# Fitting an antibody to the helical face of an HPt domain

A binder that covers hydrophobic side chains must also deal with their charged neighbors, which are costly to remove from water without a partner. This site on an HPt domain-containing protein from Moraxella atlantae poses that problem: its helices mix leucine and alanine with lysine and arginine, beside a short strand.

Target sequence: MLTNRLSGIDTPNQNIQITTPSAIDANMLAELQDLLGEDFSPMMHNFLADLQQGIDDLRSAKATNNNTVGHDIAHRLKGASLNLGANTLAKQCHAMQMLCQSGYIGESDGTLDTLIAQAKQVRAQLLAVLAS

Starting antibody Fv: VH: QVQLVQSGAEVKKPGASVKVSCKASGYTFTDDWMHWVRQAPGQGLEWIGYILLDESLIYYNQKFKNRVTMTRDTSTSTAYMELSRLRSEDTAVYYCARSPSTWSPIYLEMDIWGQGTTLTVSS VL: DIQMTQSPSSLSASVGDRVTITCKASQSVYKFGNNYLNWYQQKPGKAPKLLIYAASTLQSGVPSRFSGSGSGTDFTLTISPVQAEDFATYYCQQSSLSSNTFGAGTKLELK

Backbone model:
């Protein structure tokens, strides 16, 4: 449940609607909010920027058939996803990492598309939290 | 080439509802932001809300939150805004406008606008 | 909510002039290294057109005689030199995921 600060600290933000299932473990996200305090927002914005850059770099690595670069990017995104509690995204990053390790980045269309779709769900959930 | 084409002018009585459509062409209607903005005669621009098109994340300006509904149909590349319980002060031109998808930073700059839909609310 | 105050509300200029329009936010719009401030032009009977985003980044296709500057709460749109097609109303906009506020507008008229 999102909070609205207009009428009090704990008032739910009724202006925000999300129609997709949770992409991030809710307990882990709440723990990160508590642990990070005022650092939470900047760290989430950094994560979103890194995720966007990683996806762009994966597209470029695929376009140039560069399995080594693709592997390293997917591995880094997997680690970042696990740290956030984005477990489904981490599974997709792992699948991409393994395709690249096996030399099959050129045949990764389905895996990359699924990874990008899951990343967008993570983005939507984080943006909803950051808007509250 | 890239266009947002809105539905035609509407005349309504107080208490009615209006639903405005905004059809995209020449670009992929997938992960952009769609805003609705209105302009009363002789007045400035007033933001109503946005929808993130591919994930249906929606945020309404608190002024409108109890009277506005934003939806989209990805199969027809069309966004909709419905405003209910109309009053004479809802008379305005209503624009849809898109912001390009960025993950961070998100400036919500409105780089493509529809032509506007004129709504007149009178007895 | 962040209030946006534009000044002047109107001004007159001749072709060739340098024109400055200001926009002041009631709270800083500088967050995480970025200024969340955009500028638009609107001619009568037309939809607004984006000129500048992120305070100073010129939108593709907009002439270089338009420029934006400022940070935090104080922002400036400059038109130099003014051309005949620049007579219009200009709006600033602050943006966030939970707030979007336009200034009241500045009308630029031919002297």

Binder residues are labeled heavy or light and numbered sequentially along each chain. All structures and outcomes are computed rather than measured, with binding changes reflecting how a structure prediction model rates each interface. Each step mutates the parent sequence, meaning the best design so far.

## Step 1: heavy E55V

Heavy E55, in CDR-H2, lies against target K120, Q121 and A124. With valine in its place, predicted affinity rises, and the mutation is kept.

Valine still touches target K120 and A124. Elsewhere, the heavy D31 backbone gains a hydrogen bond to target R123, while heavy L57 and I106 lose contacts. A compact nonpolar group probably suits the alanine and the hydrocarbon stem of the lysine.

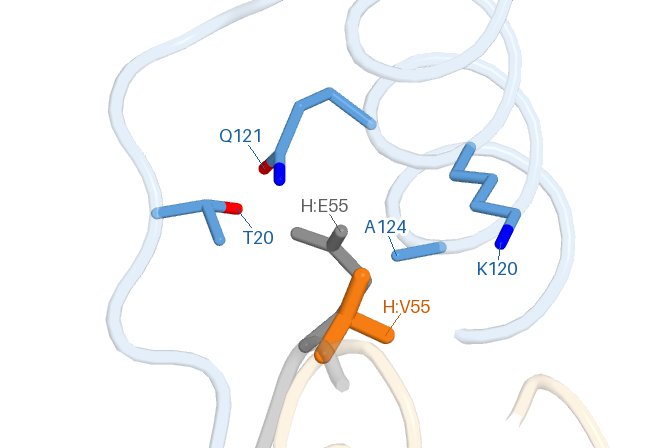
Heavy E55V beside target T20, K120, Q121 and A124, with the old side chain gray, the new one orange and target residues blue. The close-ups each come from a single predicted structure, whose polar contacts are dashed; the text goes by what most predictions agree on, which may be fewer bonds.

## Step 2: heavy W103F and P105V

Both mutations lie in CDR-H3. Heavy W103 nestles among target L48, L51, Q52, I55, A119, K120 and R123, while heavy P105 has no consistent contact. Computed binding goes down sharply.

The model cannot place this variant reliably. Phenylalanine may underfill the pocket, or losing proline may loosen the loop.

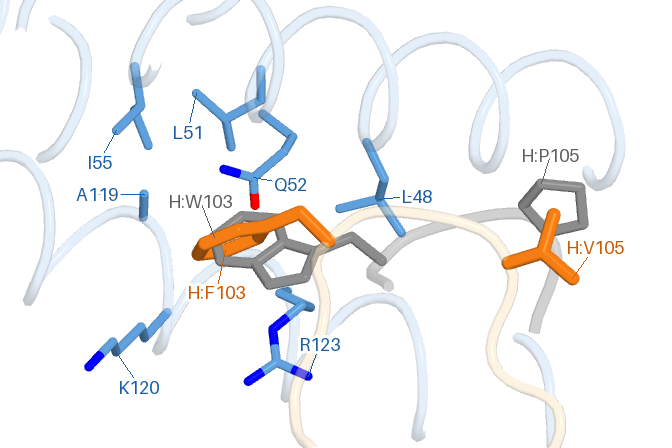
Heavy W103F and P105V with target L48, L51, Q52, I55, A119, K120 and R123.

## Step 3: heavy Y59W and light L97E

Heavy Y59, in CDR-H2, rests on target N15 and I16; light L97, in CDR-L3, covers target L127, L130 and A131. The pair of mutations is predicted to weaken binding greatly.

The antibody docks differently, with heavy W59 on target L99 and Y104, and light E97 on target S102. Either the larger ring or a charge facing a hydrophobic patch could disfavor the original arrangement.

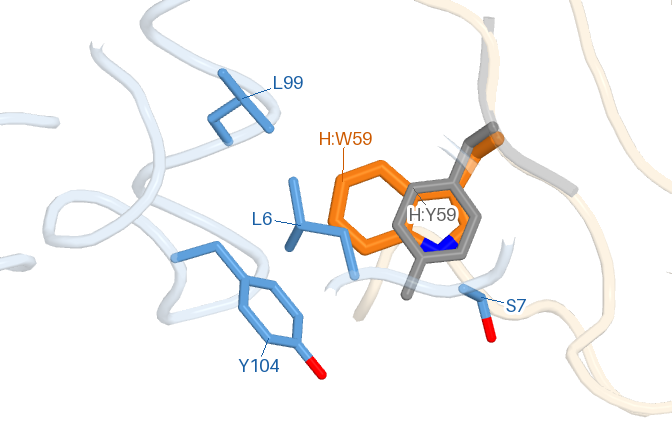
Heavy Y59W near target L6, S7, L99 and Y104, with the old binder laid onto the new pose.

## Step 4: heavy D31W and W103Y

Heavy D31, in CDR-H1, hydrogen-bonds through its backbone to target R123, and heavy W103 occupies the pocket between helices. Predicted affinity falls steeply when both are replaced.

No dependable complex emerges. Tyrosine may fit the tryptophan's space poorly, though the added bulk at heavy 31 could also be responsible.

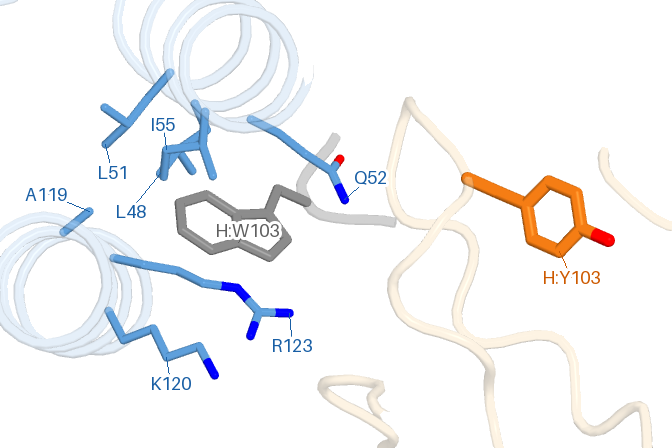
Heavy W103Y, laid onto the parent's pose, among target residues including L48, I55 and R123.

## Step 5: heavy L52Y

Heavy L52, in CDR-H2, leans on target R123. The predicted effect of tyrosine here is strongly negative.

The antibody's placement becomes uncertain. A plausible reading is that the long, rigid ring crowds a space sized for leucine.

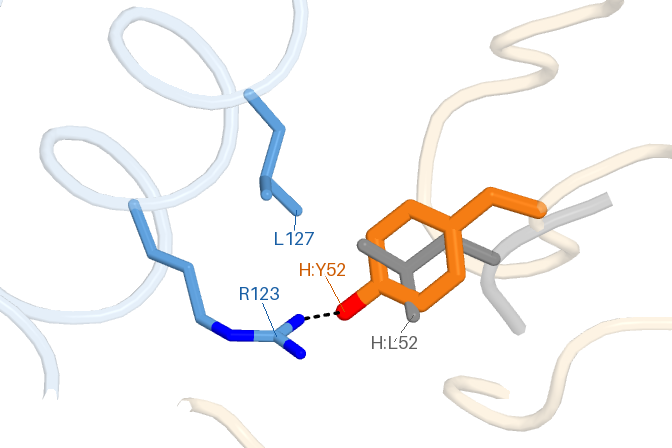
Heavy L52Y beside target R123 and L127.

## Step 6: heavy S56P

Heavy S56, also in CDR-H2, grazes target Q17 and T19. Proline is predicted to strengthen binding and joins the parent sequence.

It only brushes target Q17, I18 and T19, but heavy L57 regains contact with target A128, and heavy I106 with target L127. Because proline restricts the backbone, it may hold the loop in a favorable shape.

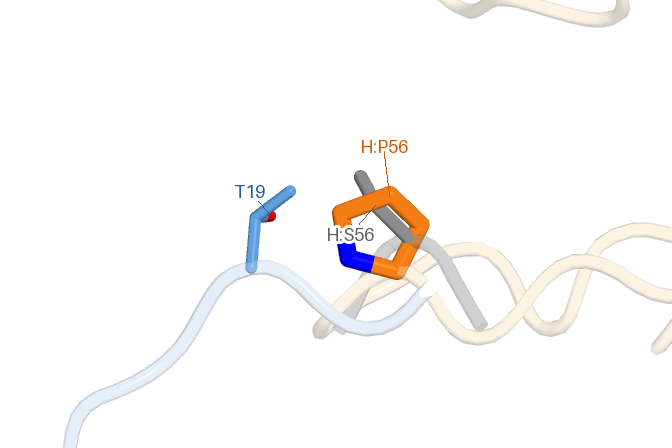
Heavy S56P next to target T19.

## Step 7: heavy D32Y and S101Q

Heavy D32, in CDR-H1, makes no regular target contact, and heavy S101, in CDR-H3, just reaches target Q52 and R123. Predicted affinity increases, and both mutations carry forward.

Glutamine now lies against target R123, while tyrosine finds no stable partner. Glutamine's longer reach may explain the gain, but removing the aspartate's charge could contribute indirectly.

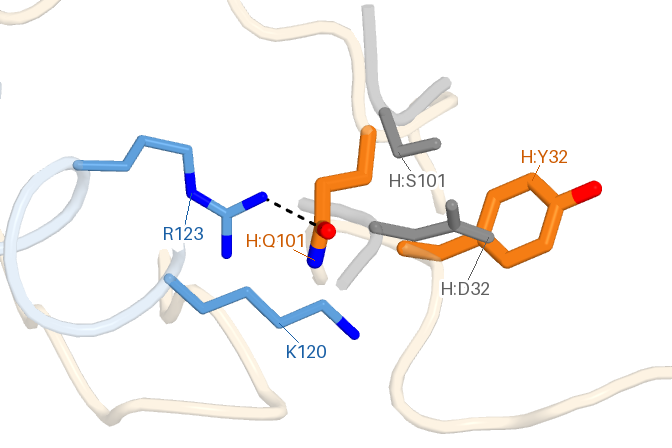
Heavy S101Q and D32Y with target K120 and R123.

## Step 8: light L97W

Light L97 sits on target L127, L130 and A131. With tryptophan there, computed binding goes down a long way.

The model settles on no trustworthy pose. Tryptophan is also hydrophobic, so size or shape is the likely difficulty.

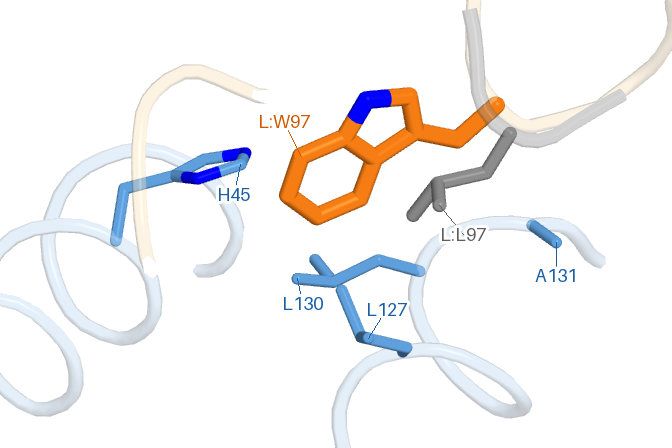
Light L97W with target H45, L127, L130 and A131.

## Step 9: light F32N and L97V

Light F32, in CDR-L1, contacts target S41, P42 and H45, while light L97 covers the patch around target L130. Predicted affinity decreases greatly.

The resulting complex is too uncertain to supply contacts. Both replacements reduce nonpolar surface, and either loss might matter.

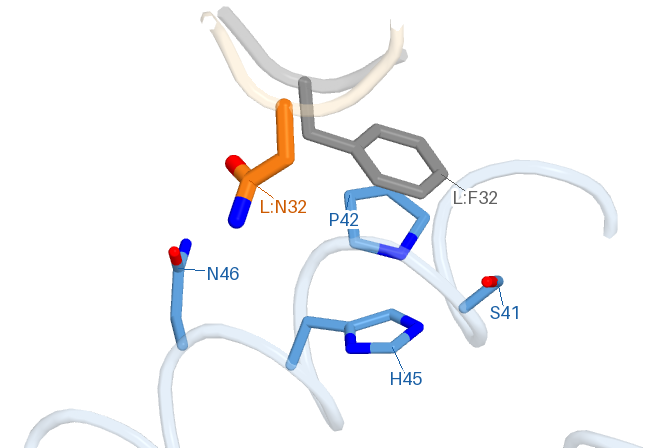
Light F32N, laid onto the parent's pose, near target S41, P42, H45 and N46.

## Step 10: heavy D31K

In the current parent sequence, heavy D31 only skims target K120. Reversing its charge has a strongly negative predicted effect.

No reliable arrangement is found. Repulsion from target K120 and R123 is a reasonable explanation, since charges interact without close packing.

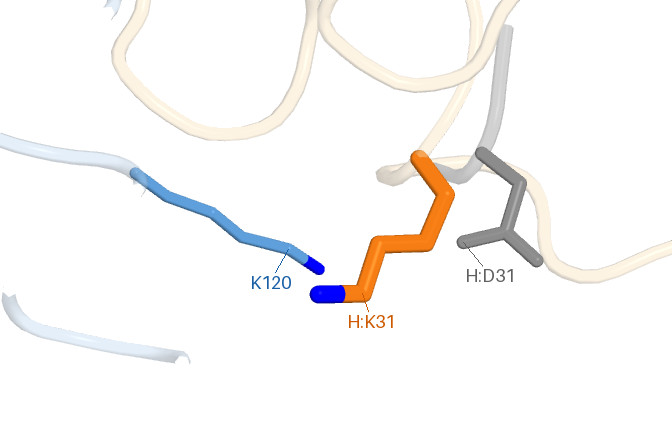
Heavy D31K, laid onto the parent's pose, beside target K120.

## Step 11: light F32N and N34I

Both mutations lie in CDR-L1, where light F32 meets target S41, P42 and H45 and light N34 has no lasting contact. Computed binding goes up, and both are retained.

Light N32 keeps only target P42, and light I34 gains no steady partner. Heavy T102 now hydrogen-bonds to target R123, and light S98 touches target A131. Meanwhile heavy Q101 leaves target R123, heavy S104 leaves target A49, and heavy W103 loses its backbone hydrogen bond to target Q52.

These exchanges do not clearly explain the gain. They do cast suspicion on light L97V in step 9, unless light N34I compensates for the missing ring here.

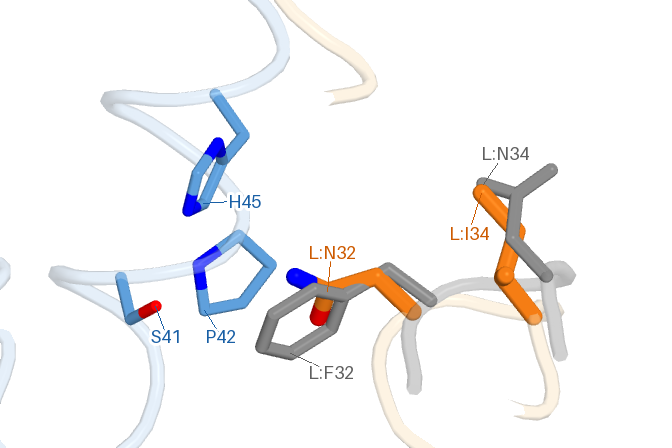
Light F32N and N34I with target S41, P42 and H45.

## Step 12: heavy T102S and W103R

In CDR-H3, heavy T102 hydrogen-bonds to target R123, and heavy W103 fills the adjacent pocket. These mutations are predicted to weaken binding severely.

The model offers no convincing placement. Burying arginine among leucines and isoleucine is probably costly, although the serine's contribution cannot be separated.

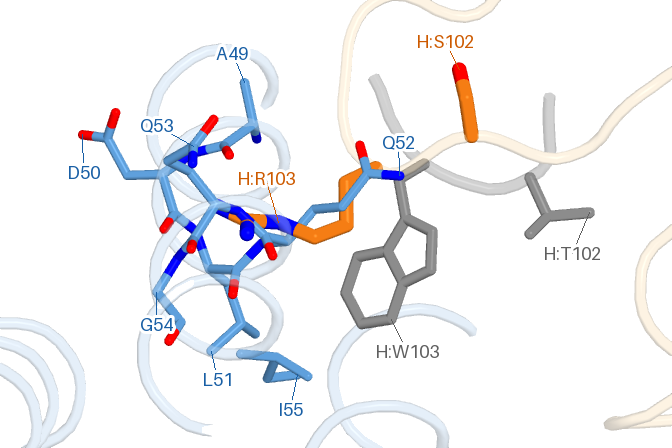
Heavy W103R and T102S, laid onto the parent's pose, along target A49 through I55.

## Step 13: heavy W33F and P56V

Heavy W33, in CDR-H1, presses on target L127, and heavy P56 lightly touches target Q17, I18 and T19. Predicted affinity falls.

Phenylalanine scarcely reaches target L127, while valine gains packing and a backbone hydrogen bond with target T19. Reduced coverage of the leucine, a more flexible loop, or both may outweigh that new bond.

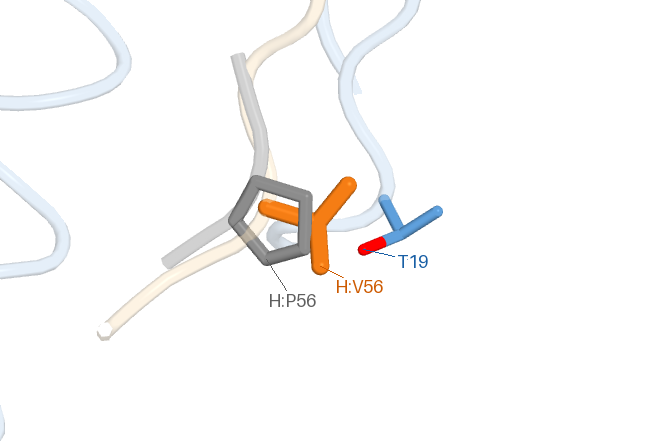
Heavy P56V next to target T19.

## Step 14: heavy T102R and I106V

Within CDR-H3, heavy T102 bonds to target R123 and heavy I106 rests on target L127. The predicted effect of replacing them is large and negative.

Arginine finds no consistent partner, and valine hardly touches target L127. Heavy V55 loses target K120 and Q121, although heavy Q101 gains a hydrogen bond to target R123 and heavy S104 regains target A49. Charge repulsion and thinner packing are both plausible causes.

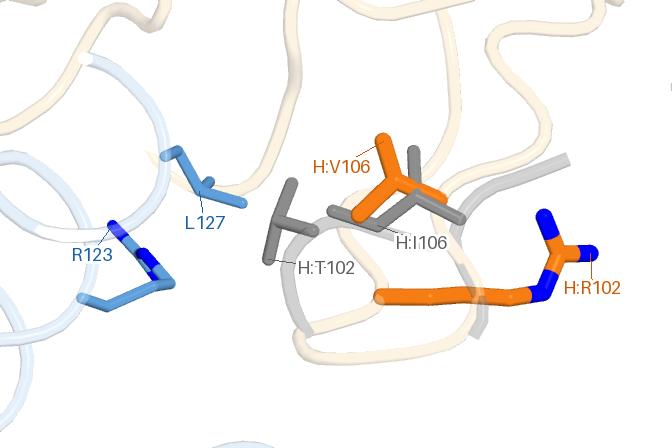
Heavy T102R and I106V with target R123 and L127.

## Step 15: heavy D54E and Y59V

In CDR-H2, heavy D54 forms a salt bridge with target R123, and heavy Y59 spans target N15, I16 and A131. With both mutated, predicted affinity decreases.

Glutamate pairs with target K120 instead, and valine retains only target I16. Heavy Y60 and Q62 settle against target N15, but heavy V55 loses target K120 and heavy W103 loses target L48. The redirected salt bridge or the lost ring may account for the decline.

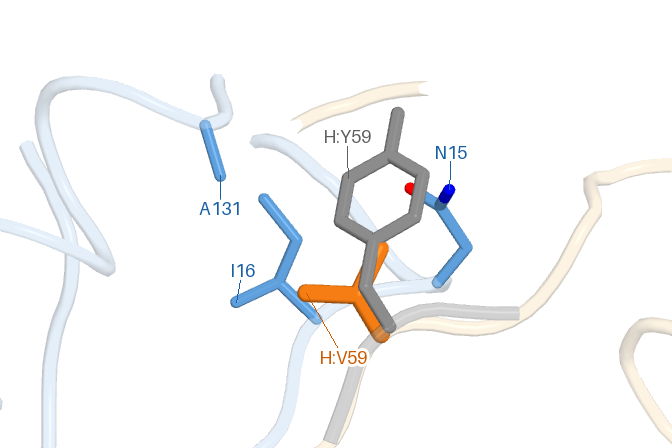
Heavy Y59V with target N15, I16 and A131.

## The resulting design and what the target favors

The best design is that of step 11, with predicted affinity far above the start. It carries heavy D32Y, E55V, S56P and S101Q, and light F32N and N34I.

Final sequence: VH: QVQLVQSGAEVKKPGASVKVSCKASGYTFTDYWMHWVRQAPGQGLEWIGYILLDVPLIYYNQKFKNRVTMTRDTSTSTAYMELSRLRSEDTAVYYCARSPQTWSPIYLEMDIWGQGTTLTVSS VL: DIQMTQSPSSLSASVGDRVTITCKASQSVYKNGINYLNWYQQKPGKAPKLLIYAASTLQSGVPSRFSGSGSGTDFTLTISPVQAEDFATYYCQQSSLSSNTFGAGTKLELK

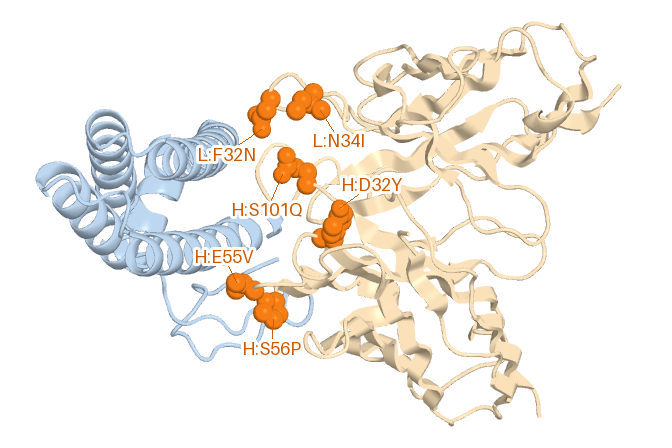
The final complex, with the target pale blue, the binder pale orange and side chains that differ from the start as orange spheres.

The predictions favor tryptophan at heavy 103, in the pocket lined by target L48, L51, I55 and A119. Every variant replacing it fares far worse, though each includes another mutation. They also favor hydrophobic coverage of target L127, L130 and A131 by heavy W33, heavy I106 and a leucine-sized side chain at light 97.

In CDR-H2, the preferred combination is a compact nonpolar residue at heavy 55, proline at heavy 56 and tyrosine at heavy 59. The backbones of heavy I58 and framework heavy Y60 pair with target Q17 and N15. Target R123 is served by short polar partners, heavy D54 and T102.

The predictions argue against large aromatics at heavy 52 or light 97, and against positive charge near target K120 and R123, most clearly at heavy 31. Paired mutations suggest, less firmly, avoiding charges in the hydrophobic sites and smaller side chains over target L127.